Engineer: What surface of the target does the binder cover?

Analyst: A patch made mostly of loops on a fungal NADP-dependent oxidoreductase domain-containing protein, with basic side chains toward one end and aromatic and aliphatic ones further along. The binder, a 77-residue minibinder, meets it with its first helix. Nothing here is measured in a lab: structures and outcomes alike come from computed predictions.

Engineer: The target sequence is: MLPPPPPSSSIQNSNSPSHDPKSMAQQRSINDTILIGNSVQAPQLGFGVYKSPPSTCEASCLAALESGYRRIDTAQFYGNEAEVGAAVRRSGLGREAVWLSTKILEPGATADESYRRCLDSIERLGGAYVDEFLIHSPNCGAVEVRRQTWRALERLYKEGKARCIGVSNFSIKHLEELRSEAVVWPPHVNQIELHPWLQQRETVSYCQKHNMVVEAYCPLARNTRAGDKAVMSVATKHAVAPSQVLVRWSLQRGWVPLPKSDRPERIRANADVFGFGLDEEDMALLNGLDEGPAGALVMALD

The starting binder is: SSEEEIKEEIKEALRDAIEQLQDPQFNLRFQAPLLRLKYKGTDMEEAVKEIVKEMNKEIKKLKKQEEKLKKELKKLS

The two are predicted to dock like this:
Amino acid sequence: MLPPPPPSSSIQNSNSPSHDPKSMAQQRSINDTILIGNSVQAPQLGFGVYKSPPSTCEASCLAALESGYRRIDTAQFYGNEAEVGAAVRRSGLGREAVWLSTKILEPGATADESYRRCLDSIERLGGAYVDEFLIHSPNCGAVEVRRQTWRALERLYKEGKARCIGVSNFSIKHLEELRSEAVVWPPHVNQIELHPWLQQRETVSYCQKHNMVVEAYCPLARNTRAGDKAVMSVATKHAVAPSQVLVRWSLQRGWVPLPKSDRPERIRANADVFGFGLDEEDMALLNGLDEGPAGALVMALD
Amino acid sequence: SSEEEIKEEIKEALRDAIEQLQDPQFNLRFQAPLLRLKYKGTDMEEAVKEIVKEMNKEIKKLKKQEEKLKKELKKLS
């Protein structure tokens, strides 16, 4: 029997609509959760720290926690896991109040070595466990390398050192490959590049059909589309910034957006997305922007 | 707009330009180890080493441009 994840010490959110159907059921808040792995409630909005250098990352994470974020997404590759952990300790929120996610990019030669590299991440983050641990890319080696890395994550999960485990940048083909030998199936998460210009509809559909949570990285498209007329039209309609439209859209798609910034005003603004809602016309307009692979900003898949 | 407002607009434009230079550096740094891992032990291994060298040269070029803009931003602080 798999070990249970650590219990949350914070107030537990329900999987059903709000406790007051009329006044609460149609409102969203920064404290909204999504169910991962059939047992764990995670904040639906997260804070990403890719590209955040060690010299600024701790301050950015503290600003995010002060703005109400309770989920931080890092990775071994970012080189800032220790600073993320330090921010959580300095915040005074307690470890269980903040969802921490990290990733392994370069596995070891064996499952045991890969497992030890994951333990190093957990230590750098300053705790006895992480909430989420991902394989960062399917391009970490041949099929057996992907499989042994998954076995390392399965061990973390069974030992209670990761409350959920998943993958990043996996295609349907990579997920089906994993399925054939996995003990833990499905992966609880697939984190992929998602914004209006790259919606990865087939991969998202596959993940959601299998009860995998989809997490969106680069949800703001790195601001390369700030002048898009459809986004600007929706932003004007709601009297909000284009970035706030993009974060809200991702939330309403049922994904976990992970906006990143080292600028405190933008950190706050990207969290200030619960005072408006996108209606069916707004969503149809934004859903219509998909460019397929041509919209990709990151060369993560083959 | 006041002189202070213009100065803040220039600072924001510089911060945006710095980020635009950082994004391709991050992508190249992310892809380089993955290429080495994917093609290690194959007949493409030596060709991949040369591609990674060119990627590292581009990273250095972008970093120099980024540092120049950071100096300009610091002058306005």
């Amino acid at each position: 029997m798999l070990p249970p994840p650590p219990p949350s010490s914070s107030i537990q959110n329900s999987n059903s609509p709000s406790h007051d159907p009329k006044s609460m059921a149609q409102q969203r808040s920064i404290n909204d959760t999504i169910l991962i792995g059939n047992s764990v409630q995670a904040p639906q909005l997260g804070f990403g720290v890719y590209k955040s250098p060690p010299s600024t990352c701790e301050a950015s994470c503290l600003a995010a926690l002060e703005s109400g974020y309770r989920r931080i997404d890092t990775a071994q590759f970012y080189g800032n896991e220790a600073e993320v952990g330090a921010a959580v300790r300095r915040s005074g929120l307690g470890r269980e109040a903040v969802w921490l996610s990290t990733k392994i990019l370069e596995p070891g030669a064996t499952a045991d070595e890969s497992y030890r590299r994951c333990l190093d991440s957990i230590e750098r983050l300053g705790g006895a466990y992480v909430d989420e641990f991902l394989i960062h890319s399917p391009n970490c080696g041949a099929v057996e390398v992907r499989r042994q890395t998954w076995r390392a994550l399965e061990r973390l999960y069974k030992e209670g050192k990761a409350r959920c485990i998943g993958v990043s940048n996996f295609s349907i083909k990579h997920l089906e490959e994993l399925r054939s030998e996995a003990v833990v199936w499905p992966p609880h998460v697939n984190q992929i590049e998602l914004h209006p210009w790259l919606q990865q509809r087939e991969t998202v559909s596959y993940c959601q059909k299998h009860n995998m949570v989809v997490e969106a990285y680069c949800p703001l498209a790195r601001n390369t589309r700030a002048g898009d007329k459809a986004v600007m039209s929706v932003a004007t309609k709601h009297a909000v910034a284009p970035s706030q439209v993009l974060v809200r859209w991702s939330l309403q798609r049922g994904w976990v957006p992970l906006p990143k910034s080292d600028r405190p005003e933008r950190i706050r603004a990207n969290a200030d997305v619960f005072g408006f809602g996108l209606d069916e016309e707004d969503m149809a307009l934004l859903n219509g922007l998909d460019e397929g692979p041509a919209g990709a900003l990151v060369m993560a898949l083959d | 707009s006041s002189e202070e407002e213009i100065k803040e607009e220039i600072k924001e434009a510089l911060r945006d330009a710095i980020e635009q230079l950082q994004d391709p550096q991050f992508n190249l740094r992310f892809q380089a180890p993955l290429l080495r891992l994917k093609y290690k032990g194959t007949d493409m291994e030596e060709a991949v080493k040369e591609i990674v060298k060119e990627m590292n040269k581009e990273i250095k070029k972008l970093k120099k441009q980024e540092e120049k803009l950071k100096k300009e931003l610091k002058k306005l602080s």

Each trial modifies the best design so far, the template. What do D23Y and K38H do?

Analyst: Binder D23 forms salt bridges with target K51 and R222, and binder K38 with target D302. Predicted affinity falls sharply. No reliable binding arrangement emerges, plausibly because both substitutions give up charge pairing.

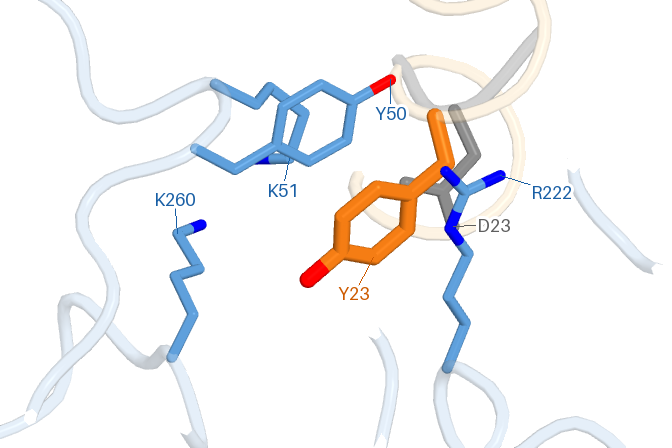
D23Y near target Y50, K51 and R222, with the old side chain gray, the new one orange and target residues blue. Each close-up shows one of several predicted models, with close polar atoms joined by dashes; the description keeps to bonds found in a majority of the models.

Engineer: What about F26N, Q31M and L34P?

Analyst: F26 rests against target Y50, K51, F77 and Y78, Q31 hydrogen-bonds to the target's M299 backbone, and L34 lies against target L105, S137 and N139. The trial ranks far lower, with no dependable placement. Lost aromatic packing or a helix-disrupting proline could each be responsible.

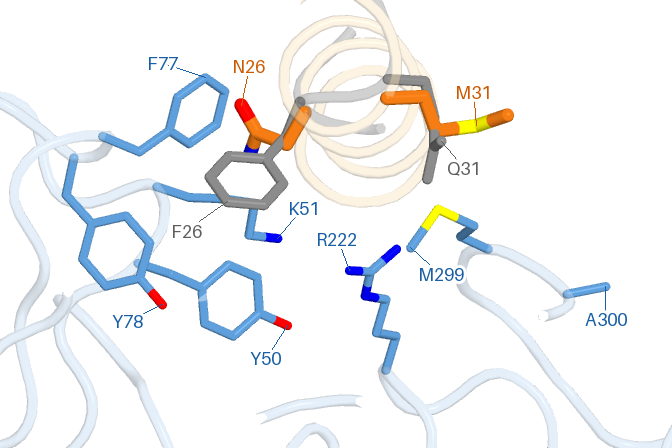
F26N and Q31M with target Y50, F77, Y78 and M299.

Engineer: And E19D, N27D and K71R?

Analyst: E19 pairs with target R263, while N27 hydrogen-bonds to target R222 and the L297 backbone. K71, on the second helix, has no lasting target contact. The modelled interface improves, and all three enter the template. D19 keeps its salt bridge and adds a backbone hydrogen bond with target K51, D27 forms a salt bridge with R222, and R71 stays clear. Extra negative charge probably suits this basic region, though no substitution is isolated.

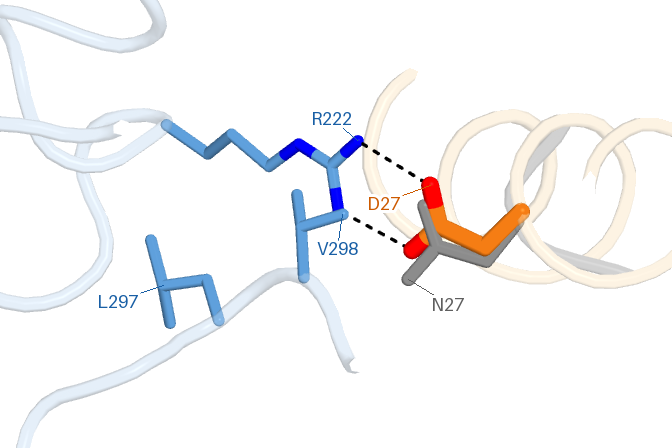
N27D beside target R222, L297 and V298.

Engineer: How do F26G and Q31Y fare?

Analyst: F26 sits against the target's aromatic cluster, and Q31 now only grazes target M299. The pair is predicted to be strongly deleterious, leaving the binder's position uncertain. Glycine removes the ring and tends to loosen helices, although the bulky tyrosine may contribute.

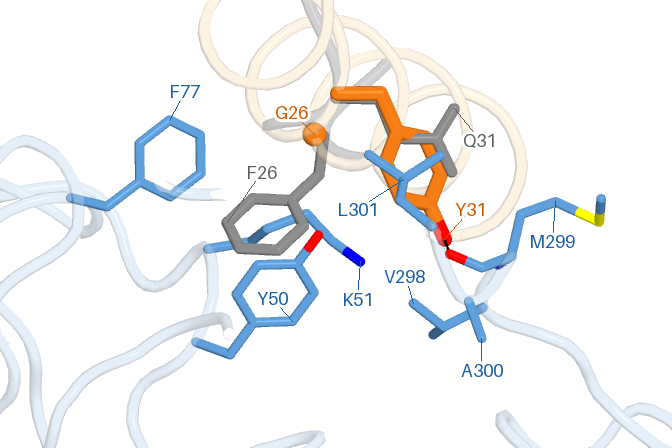
F26G and Q31Y with target Y50, F77, M299 and L301.

Engineer: What happens with E12L and F26Y?

Analyst: E12 bridges to target R263 and R266, close to the target's like-charged E265, and F26 lies in the aromatic cluster. Predicted affinity falls. L12 makes no lasting contact, binder R15 loses its backbone hydrogen bond with R263, and Y26 keeps the same neighbours. The cost could come from the lost bonds or from accommodating a hydroxyl.

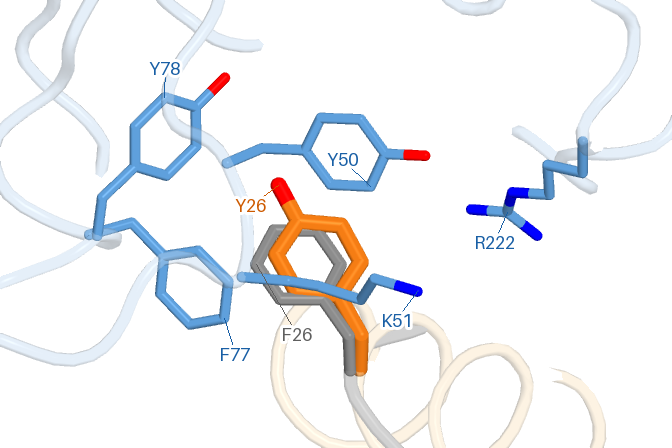
F26Y among target Y50, K51, F77 and Y78.

Engineer: What of Q22R, D23Q and L34T?

Analyst: Q22 brushes target K51, D23 pairs with K51 and R222, and L34 covers target L105, S137 and N139. This trial ranks much lower and yields no trustworthy complex. Adding a positive charge and removing a negative one beside K51 is probably unfavorable, and threonine is a poorer helix former than leucine.

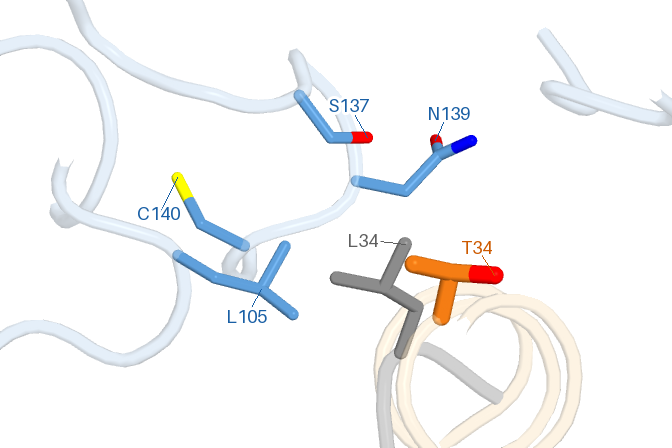
L34T near target L105, S137 and N139.

Engineer: And R15Q with K38E?

Analyst: R15 lies against target R263 and shares a backbone hydrogen bond with it, while K38 now lightly touches target N139 and D302. The modelled interface deteriorates. Q15 keeps the packing without the hydrogen bond, and E38 puts a negative charge near D302, where repulsion is likely.

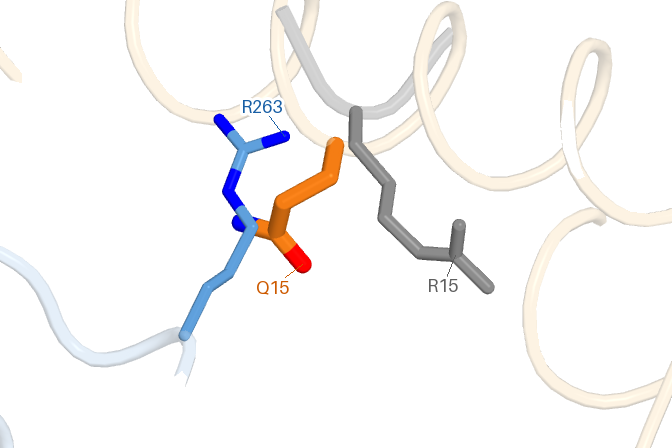
R15Q beside target R263.

Engineer: What do R15K, K68A and K74A do?

Analyst: R15 has those same contacts with target R263, and the two second-helix lysines make no persistent target contact. The set is predicted to be neutral, so the template stands. K15 preserves both packing and hydrogen bond, and the alanines stay off the target, suggesting that arginine itself is dispensable at 15.

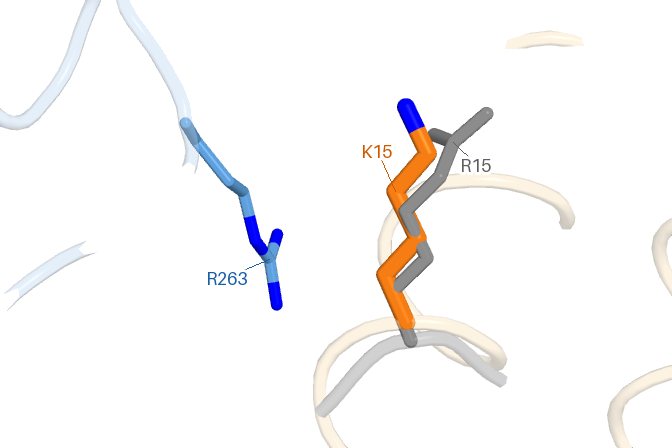
R15K beside target R263.

Engineer: How about Q20H and L34E?

Analyst: Q20 has no stable target contact, and L34 meets target L105, S137 and N139. Together they are predicted to strengthen binding, and both are carried forward. H20 grazes target R222. E34 hydrogen-bonds to S137 and lies against it, N139 and target L301. Binder F30 also gains packing with S137, and binder P33 with L105. Glutamate may suit these polar neighbours better than leucine, though H20 could share the credit.

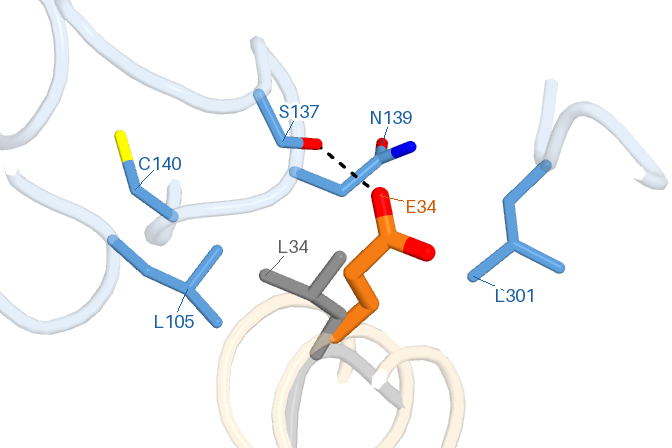
L34E among target L105, S137, N139 and L301.

Engineer: What about D27V, F30Y and L35F?

Analyst: D27 pairs with target R222, F30 nestles against target F77, L105, H136 and S137, and L35 touches target L301. Predicted affinity falls steeply, and the binder has no convincing placement. Valine cannot form the salt bridge, and the two larger side chains may crowd the surface.

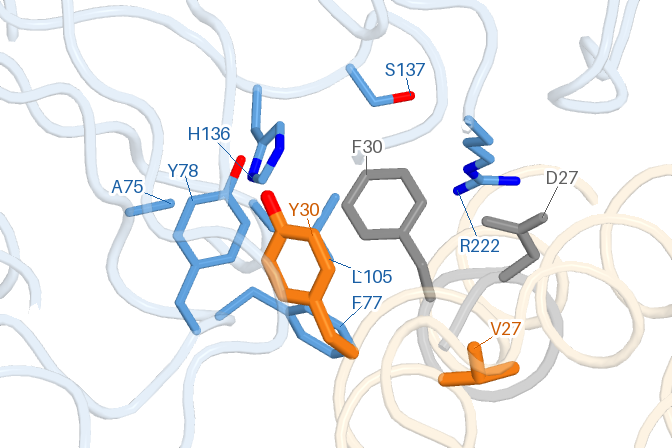
F30Y and D27V laid onto the earlier design's pose, with target F77, L105, H136 and R222.

Engineer: And D23G, F26W and L37D?

Analyst: D23 now hydrogen-bonds to target Y50 as well as pairing with K51 and R222. F26 occupies the aromatic cluster, and L37 leans on target E106 and C140. The combination is predicted to weaken binding greatly, with no reliable arrangement. Missing salt bridges, an oversized ring and an acid beside E106 are all possible causes.

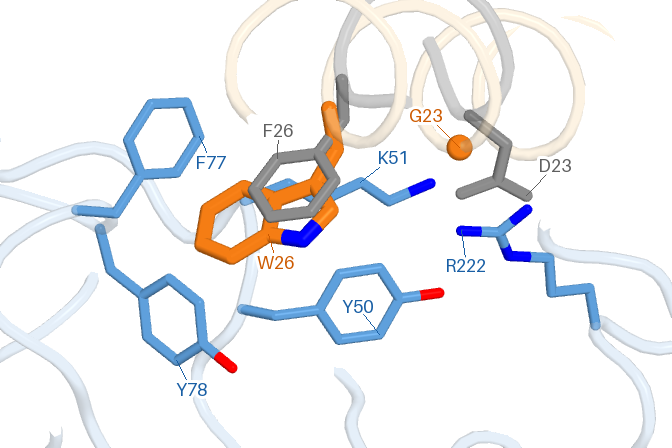
F26W and D23G laid onto the earlier design's pose, with target Y50, K51, F77 and R222.

Engineer: What comes of R15M, Q31L and P33A?

Analyst: R15 contacts target R263, Q31 skims target M299 and L301, and P33 presses on target L105 and E106. The trial ranks higher and becomes the template. M15 keeps the packing and backbone hydrogen bond without placing a positive charge beside R263. L31 settles against M299 and L301, while A33 only brushes target F77 and L105. Binder E34 gains a hydrogen bond to target N139, and binder L37 reaches L105. Better hydrophobic packing and a helix freed of proline may both help.

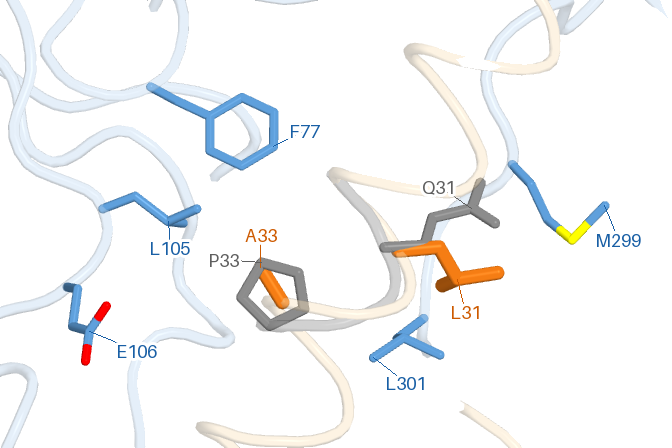
P33A and Q31L with target F77, L105, M299 and L301.

Engineer: How do Q22H, F30Y and E34D fare?

Analyst: Q22 grazes target K51, and F30 meets target F77, L105, H136 and S137. E34 hydrogen-bonds to target S137 and N139 and lies against both and L301. The modelled interface deteriorates markedly. H22 bonds to the K51 backbone, and binder D27 and K38 gain hydrogen bonds. However, Y30 and D34 stop packing against S137, and D34 leaves L301, though its hydrogen bonds survive. Binder D19 loses its bond with K51, and binder D23 its links to target Y50 and R222. The helix may be seated less well.

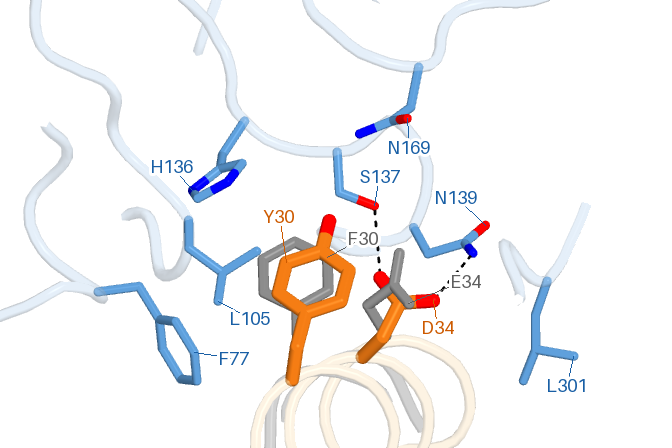
F30Y and E34D with target F77, H136, S137 and N139.

Engineer: And E12I, L35M and R36Q?

Analyst: E12 pairs with target R263 and R266, L35 touches target L301, and R36 pairs with target E106. Predicted affinity is essentially unchanged, and the template stays. I12 only skims the arginines, M35 still meets L301, and Q36 loses steady contact. These salt bridges may matter little, or easing repulsion from target E265 may offset their loss. That casts suspicion on F26Y in the earlier E12L trial, without isolating it.

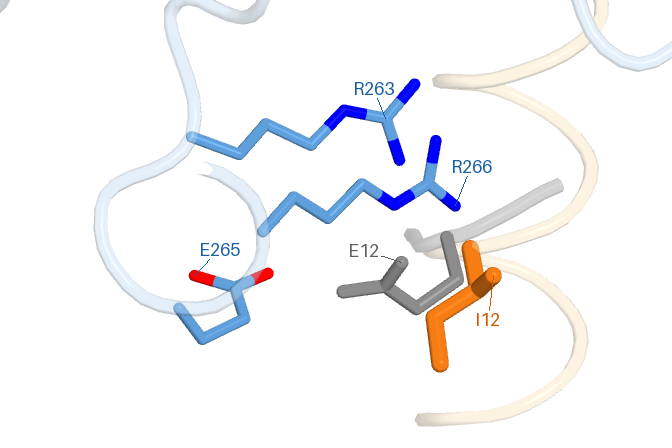
E12I near target R263, E265 and R266.

Engineer: Which design is best overall?

Analyst: The one carrying R15M, E19D, Q20H, N27D, Q31L, P33A, L34E and K71R. It ranks far higher than the start, with a confidently predicted interface. Its sequence is: SSEEEIKEEIKEALMDAIDHLQDPQFDLRFLAAELRLKYKGTDMEEAVKEIVKEMNKEIKKLKKQEEKLKRELKKLS

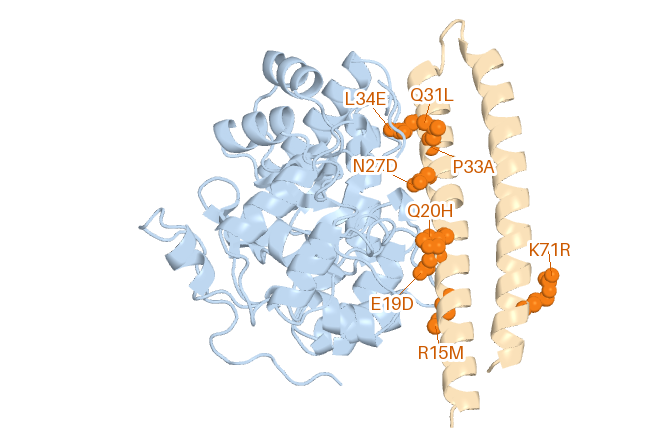
The final complex, target pale blue and binder pale orange, with side chains that differ from the start as orange spheres.

Engineer: So what does this target want from a binder?

Analyst: The predictions favor acids at binder positions 16, 19, 23 and 27, facing target K51, R222, R263 and R266. They favor phenylalanine at 26, against target Y50, F77 and Y78, and at 30, against F77, L105 and H136. Further along, they favor leucine at 31 and 37 for hydrophobic packing, alanine at 33, and glutamate at 34 to reach target S137 and N139. Methionine suits 15, while 12, 35 and 36 appear more tolerant.

Every trial replacing D23, F26 or F30 ranks lower, so those are best left alone. The predictions also discourage proline or shorter side chains at 34, and acids at 37 or 38, near target E106 and D302. Because substitutions come in groups, each of these preferences is an inference.